The target is a Roadblock/LAMTOR2 domain-containing protein from Chloroflexineae.

Target sequence: MNVTTILNETITSVKGAQFAGIVGTDGLGVAMAYHPATAELDLDIELAELELAELASRATAAAARIGAGFVRDLVIETDVLLMLAIQIMPGYYGVLGVLSEMANLGKARFALQAMVERLRTEL

Starting nanobody, numbered sequentially along the chain: EVQLLESGGGEVQPGGSLRLSCAASGFAFSSYWTSWYRQAPGKQREWVSTILSEGFTFYAESVKGRFTISRDNAKNTLYLQMSSLRAEDTAVYYCAKLDLEDGYPRKDTKKYWGQGTLVTVKP

Co-folded model of the target and the binder:
């Protein structure tokens, strides 16, 4: 499937990437891919996806209430994960999670933007 | 019964190459994630590489660019081509089947192991 290929290629292109996917603002994941090494980590990656979708939904609502338009991207850096979301189309976000100790924000953002551009042509 | 049998280990000089093989039986080989792990003396077993059911490959940073995972689905055989070998690559190498056809790899995902094959890179 072209979507799964795009997600997996994004993960392999970013050092430390643990997951990449498409989430809806209703909080449901549309498609997700995971780095196999996540099985060796003590992280709840499935919950991280759900929480990131929730935050994107709330950020979208907040931007609308203040008249600021759409949320273009969202960046959350914690002690363990750098998490990014970039809008694919209204209601859908591309997401990328990267281990903070290995992350380069600029490279992660560039890769996620490229992933989102590829997904727009396939969706 | 799931069976995994590694072969191809041996002694090699630094900079050398080896190809490991893992003969698999007792499951639908092409439908599961299969991996290589290694365990150096006195250390915990560590992940090396995985090939997904759809054929994408992933590598630990310590071996990326030097090791290549592949498989032959007709022969139910997993391979690890190792090149540019270093002393720190000395370990018992294990083939593993993750009990995961699709979905999120979890900490408690059951793994099936082979008996291992020893690779020694001389100092």

All structures and changes in binding described here are computed predictions, not measurements.

## F58G

What happens when F58G removes an aromatic side chain from CDR2? The starting design has no reliable placement on the target, so F58's contacts are unknown. The variant is predicted to bind worse and is dropped. Its placement is also uncertain, leaving no contacts to explain the result.

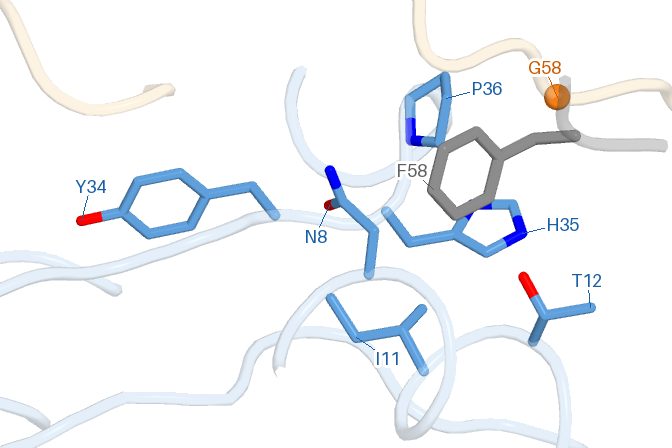
F58G, with the old side chain in gray, the new residue in orange, and target residues including I11, T12, H35 and P36 in blue. Throughout, dashed lines are the polar contacts of just the one model drawn; some don't hold up in repeat predictions, and the text doesn't count them.

## P105A

How does P105A, which replaces a rigid CDR3 proline of unknown contacts, compare with the starting design? It is predicted to bind worse, so the proline stays. The complex remains too uncertain to show why.

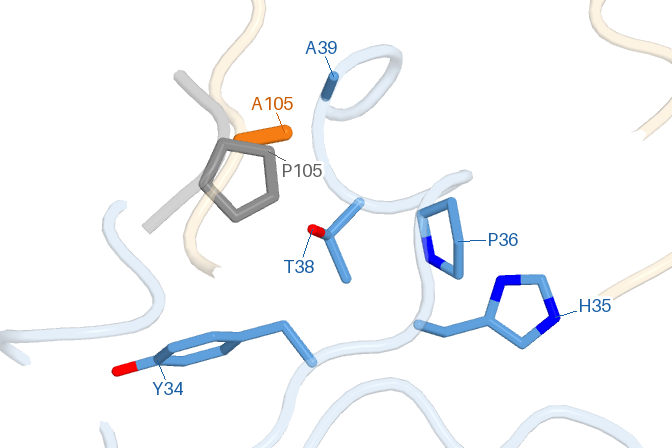
P105A near target residues Y34, T38 and A39.

## L98W

What does L98W do, putting tryptophan in place of a CDR3 leucine with no established contacts? This variant is predicted to bind far better and becomes the running best. The nanobody now has a credible placement, with W98 against the target's A39. The broad ring probably reaches a surface that leucine covers poorly.

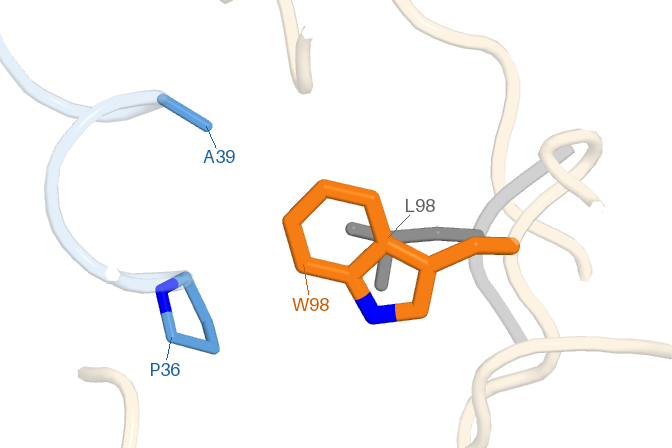
L98W beside target residues P36 and A39.

## T50Y

T50 in CDR2 rests on the target's P36, so what follows from T50Y? Predicted binding is far worse, and threonine is retained. The nanobody loses its well-defined placement, perhaps because tyrosine is too bulky for this spot.

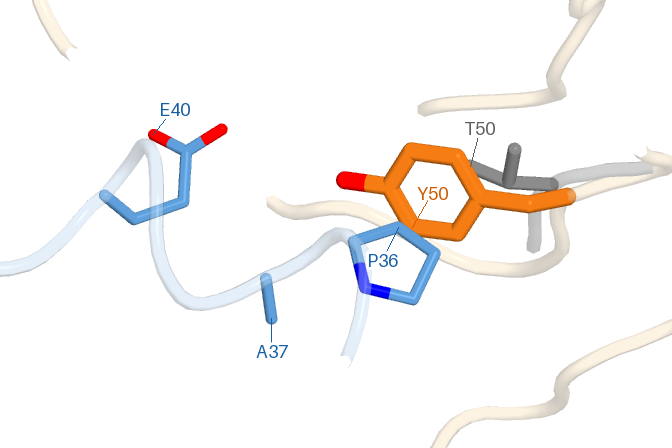
T50Y with target residues P36, A37 and E40.

## F29V

Does F29V matter, given that F29 in CDR1 makes no consistent contact with the target? The variant is predicted to bind better, and V29 joins W98 in the running best. Valine makes no lasting contact either, so the contacts do not explain the gain. An effect on loop shape is one possibility.

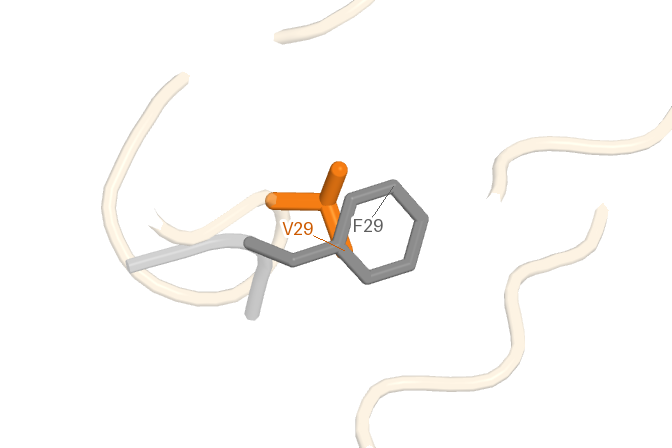
F29V, with no target residue near enough to draw.

## W98L

With V29 in place, what comes of W98L, which reverts the CDR3 residue lying against the target's A39? The variant is predicted to bind far worse, so tryptophan stays. Leucine only grazes A39, although the binder's P105 now settles against it. Both directions of this swap suggest that position 98 needs tryptophan's reach.

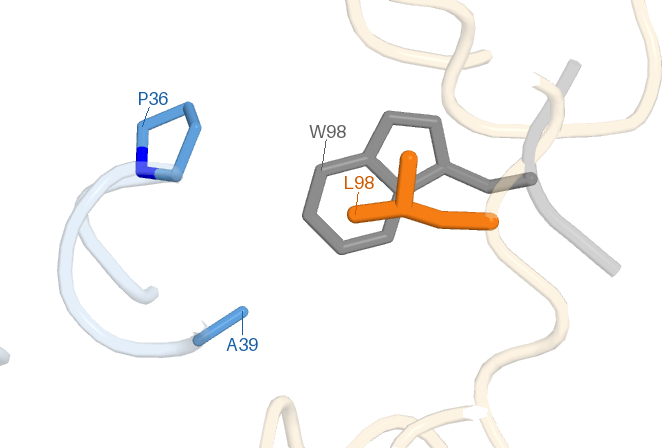
W98L beside target residues P36 and A39.

## Y104R

What is the effect of Y104R in CDR3? The tyrosine lies against the target's Y34, I45 and E46 and hydrogen-bonds to the I45 backbone. With arginine the design is predicted to bind better, and the mutation is carried forward.

R104 keeps contact with Y34 and E46, hydrogen-bonds to Y34 and forms a salt bridge with the target's E49. A positive charge likely suits this acidic patch. Elsewhere, the binder's E54 meets target T4, its F56 trades target T12 for T5, and its D102 comes close to the similarly charged E46.

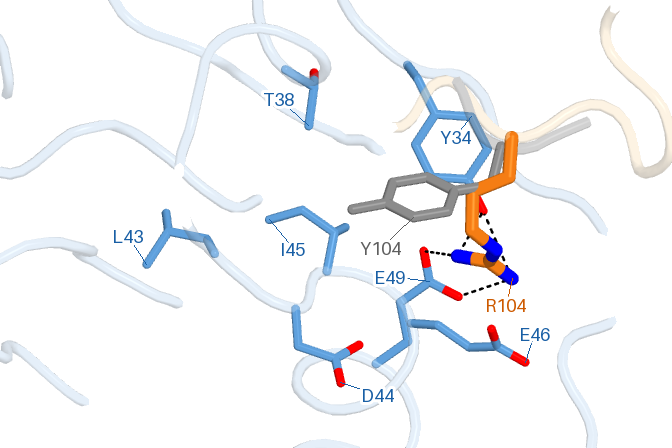
Y104R among target residues Y34, I45, E46 and E49.

## F56S

How does F56S fare, when this CDR2 ring covers the target's T5, N8 and E9? It is predicted to bind worse and is set aside. Serine touches only N8, forming a hydrogen bond, and the binder's R104 loses its hydrogen bond and salt bridge. New contacts from the binder's E54, F58 and E61 apparently cannot make up for these losses.

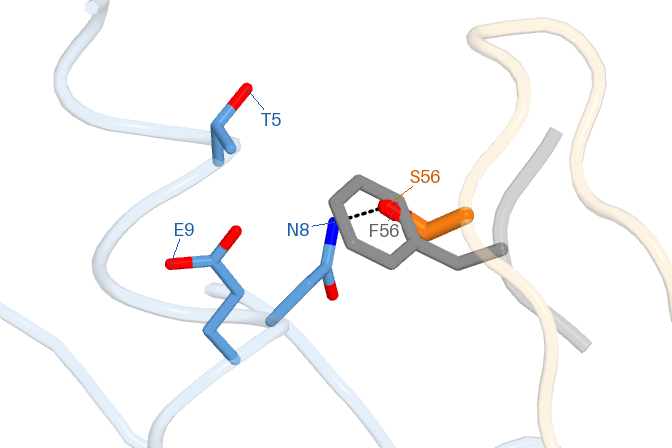
F56S facing target residues T5, N8 and E9.

## R106W

What if R106W replaces the CDR3 arginine that forms a salt bridge with the target's E46? The prediction is far worse binding, leaving the running best unchanged. Tryptophan contacts the target's Y34, T38, A39 and E46, and its backbone hydrogen-bonds to E46. The binder's K111 also pairs with target E40. However, the E46 salt bridge is gone, as is R104's hydrogen bond to Y34, suggesting that charge matters more here than added surface.

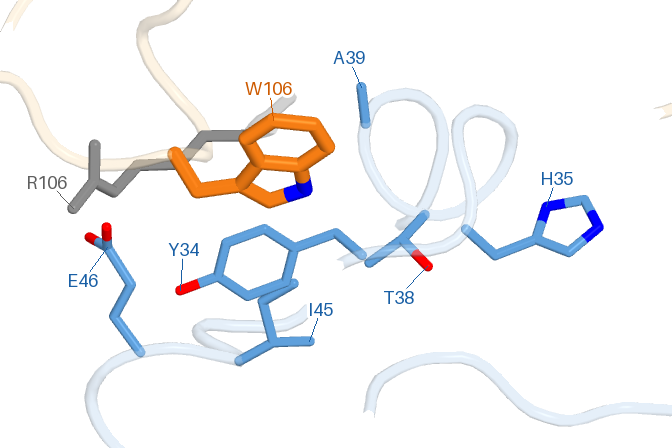
R106W, with the old binder overlaid on the new pose, near target residues Y34, T38, A39 and E46.

## F58S

In the running best, CDR2's F58 sits against the target's I11, T12, H35 and P36, so what does F58S change? The variant is predicted to bind far worse and is discarded. Serine only brushes H35 and P36. The nanobody shifts, and its W47, F56 and W98 lose contacts. Together with F58G, this suggests that the large ring anchors the interface.

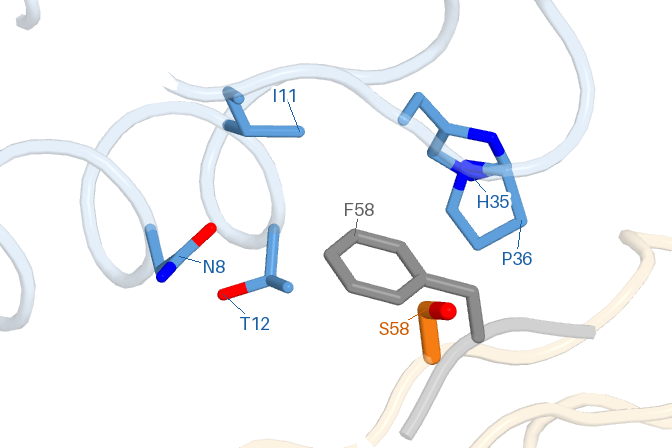
F58S with target residues I11, T12, H35 and P36.

## T50F

What about T50F, which puts a ring without a hydroxyl where CDR2's threonine meets the target's P36? It is predicted to bind far worse, and T50 remains. Phenylalanine still touches P36, but the binder's W47 and W98 no longer do. Since tyrosine also fares badly, crowding is the likely cause.

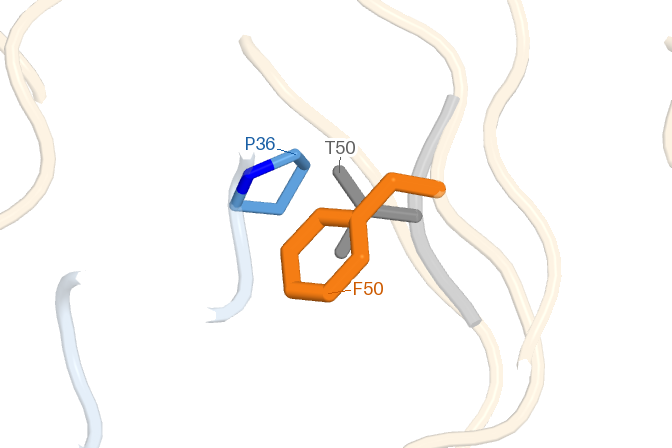
T50F next to target residue P36.

## A28T

Does A28T make a difference at a CDR1 position with no persistent target contact? Predicted binding is about the same, and the running best keeps alanine. Threonine finds no steady partner either, consistent with a position outside the interface.

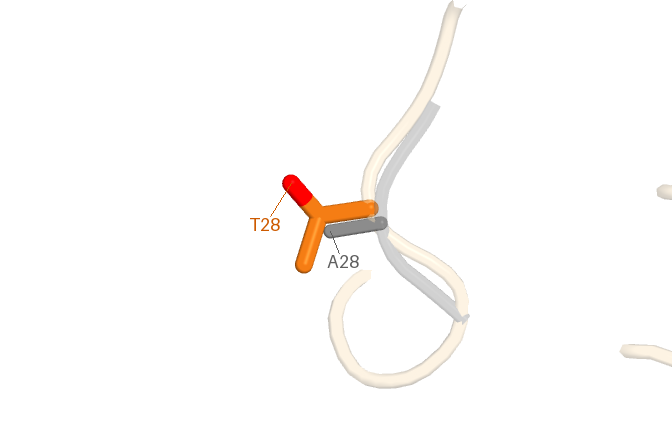
A28T, with no target residue within drawing range.

## L52K

What does L52K bring to CDR2, where leucine only skims the target's N8 and P36? The variant is predicted to bind better and takes over as the running best. Lysine hydrogen-bonds to N8 and to the backbone of the target's Y34, while the binder's F56 lets go of target E9. The long, amine-tipped side chain probably satisfies polar groups that leucine cannot.

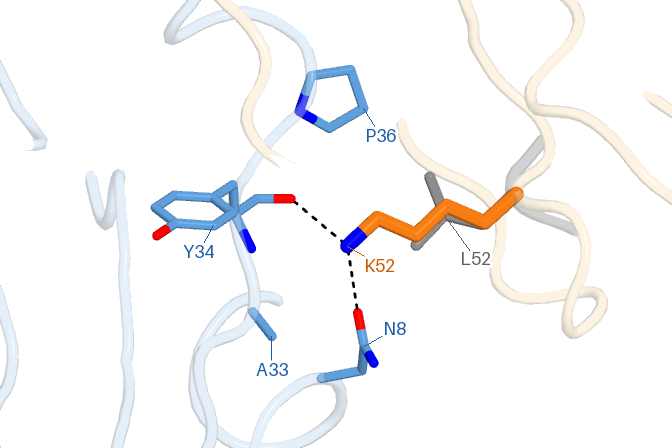
L52K near target residues N8, Y34 and P36.

## R106N

How does the design respond to R106N, a smaller, neutral replacement for the CDR3 arginine paired with the target's E46? It is predicted to bind worse, so arginine is kept. Asparagine makes only glancing contact with target A39. The binder's R104 picks up a salt bridge to E46, but this seems not to replace the charge that both R106N and R106W remove.

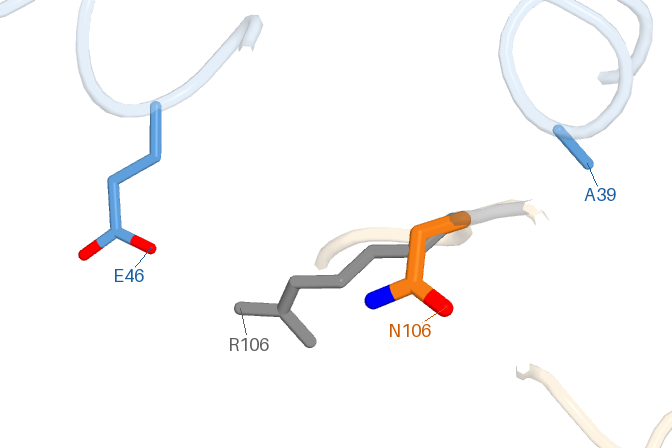
R106N beside target residues A39 and E46.

## W33M

What results from W33M, given that this CDR1 tryptophan leans on the target's P36? Binding is predicted to be far worse, and the mutation is dropped. Methionine holds no steady target contact, and the binder's W98 and E61 lose touch with target P36 and M102, respectively. The rigid ring may both cover the proline and help position W98.

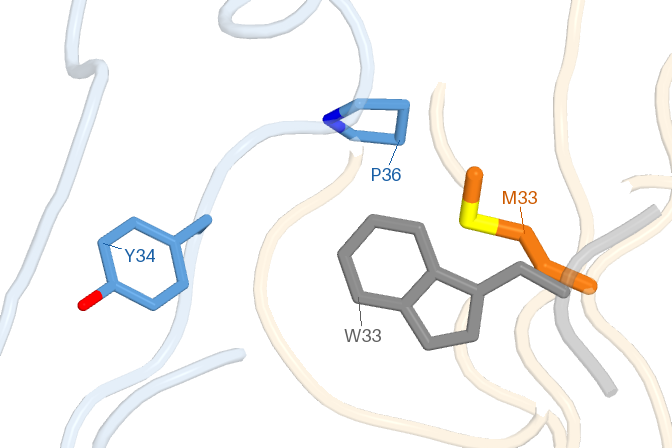
W33M near target residues Y34 and P36.

## The resulting design

Which design comes out best overall? It carries F29V, L52K, L98W and Y104R, has a confidently modelled interface, and is predicted to bind far better than the start.

Final sequence: EVQLLESGGGEVQPGGSLRLSCAASGFAVSSYWTSWYRQAPGKQREWVSTIKSEGFTFYAESVKGRFTISRDNAKNTLYLQMSSLRAEDTAVYYCAKWDLEDGRPRKDTKKYWGQGTLVTVKP

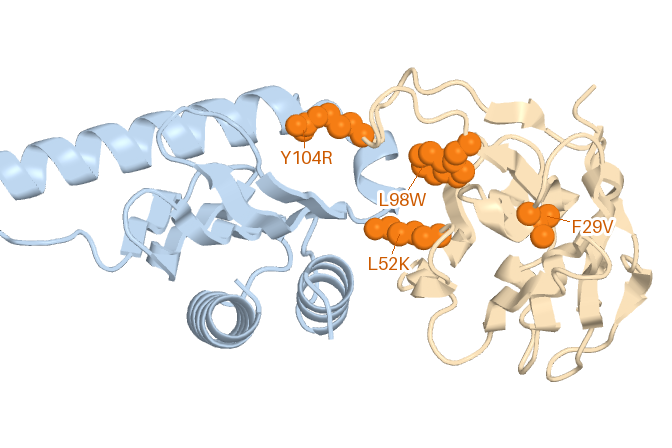
The final complex, with the target in pale blue, the binder in pale orange and the mutated side chains as orange spheres.

## What the target wants

What do the predictions favor in a binder? They favor large aromatic side chains around the target's P36, supplied by W33, F58, W98 and the untested framework residue W47, with a small threonine at position 50. Nearby, phenylalanine is preferred to serine at binder position 56, along the target helix bearing T4, T5 and N8.

Around this core, they favor a long hydrogen-bond donor at binder position 52 for the target's N8 and Y34 backbone, and arginines at 104 and 106 for its acidic E49 and E46. Valine is preferred to phenylalanine at binder position 29, for reasons the contacts do not show.

The predictions argue against shrinking the rings at binder positions 33, 56, 58 and 98, placing an aromatic residue at 50, or giving up the positive charge at 106, even for a side chain that touches more of the target.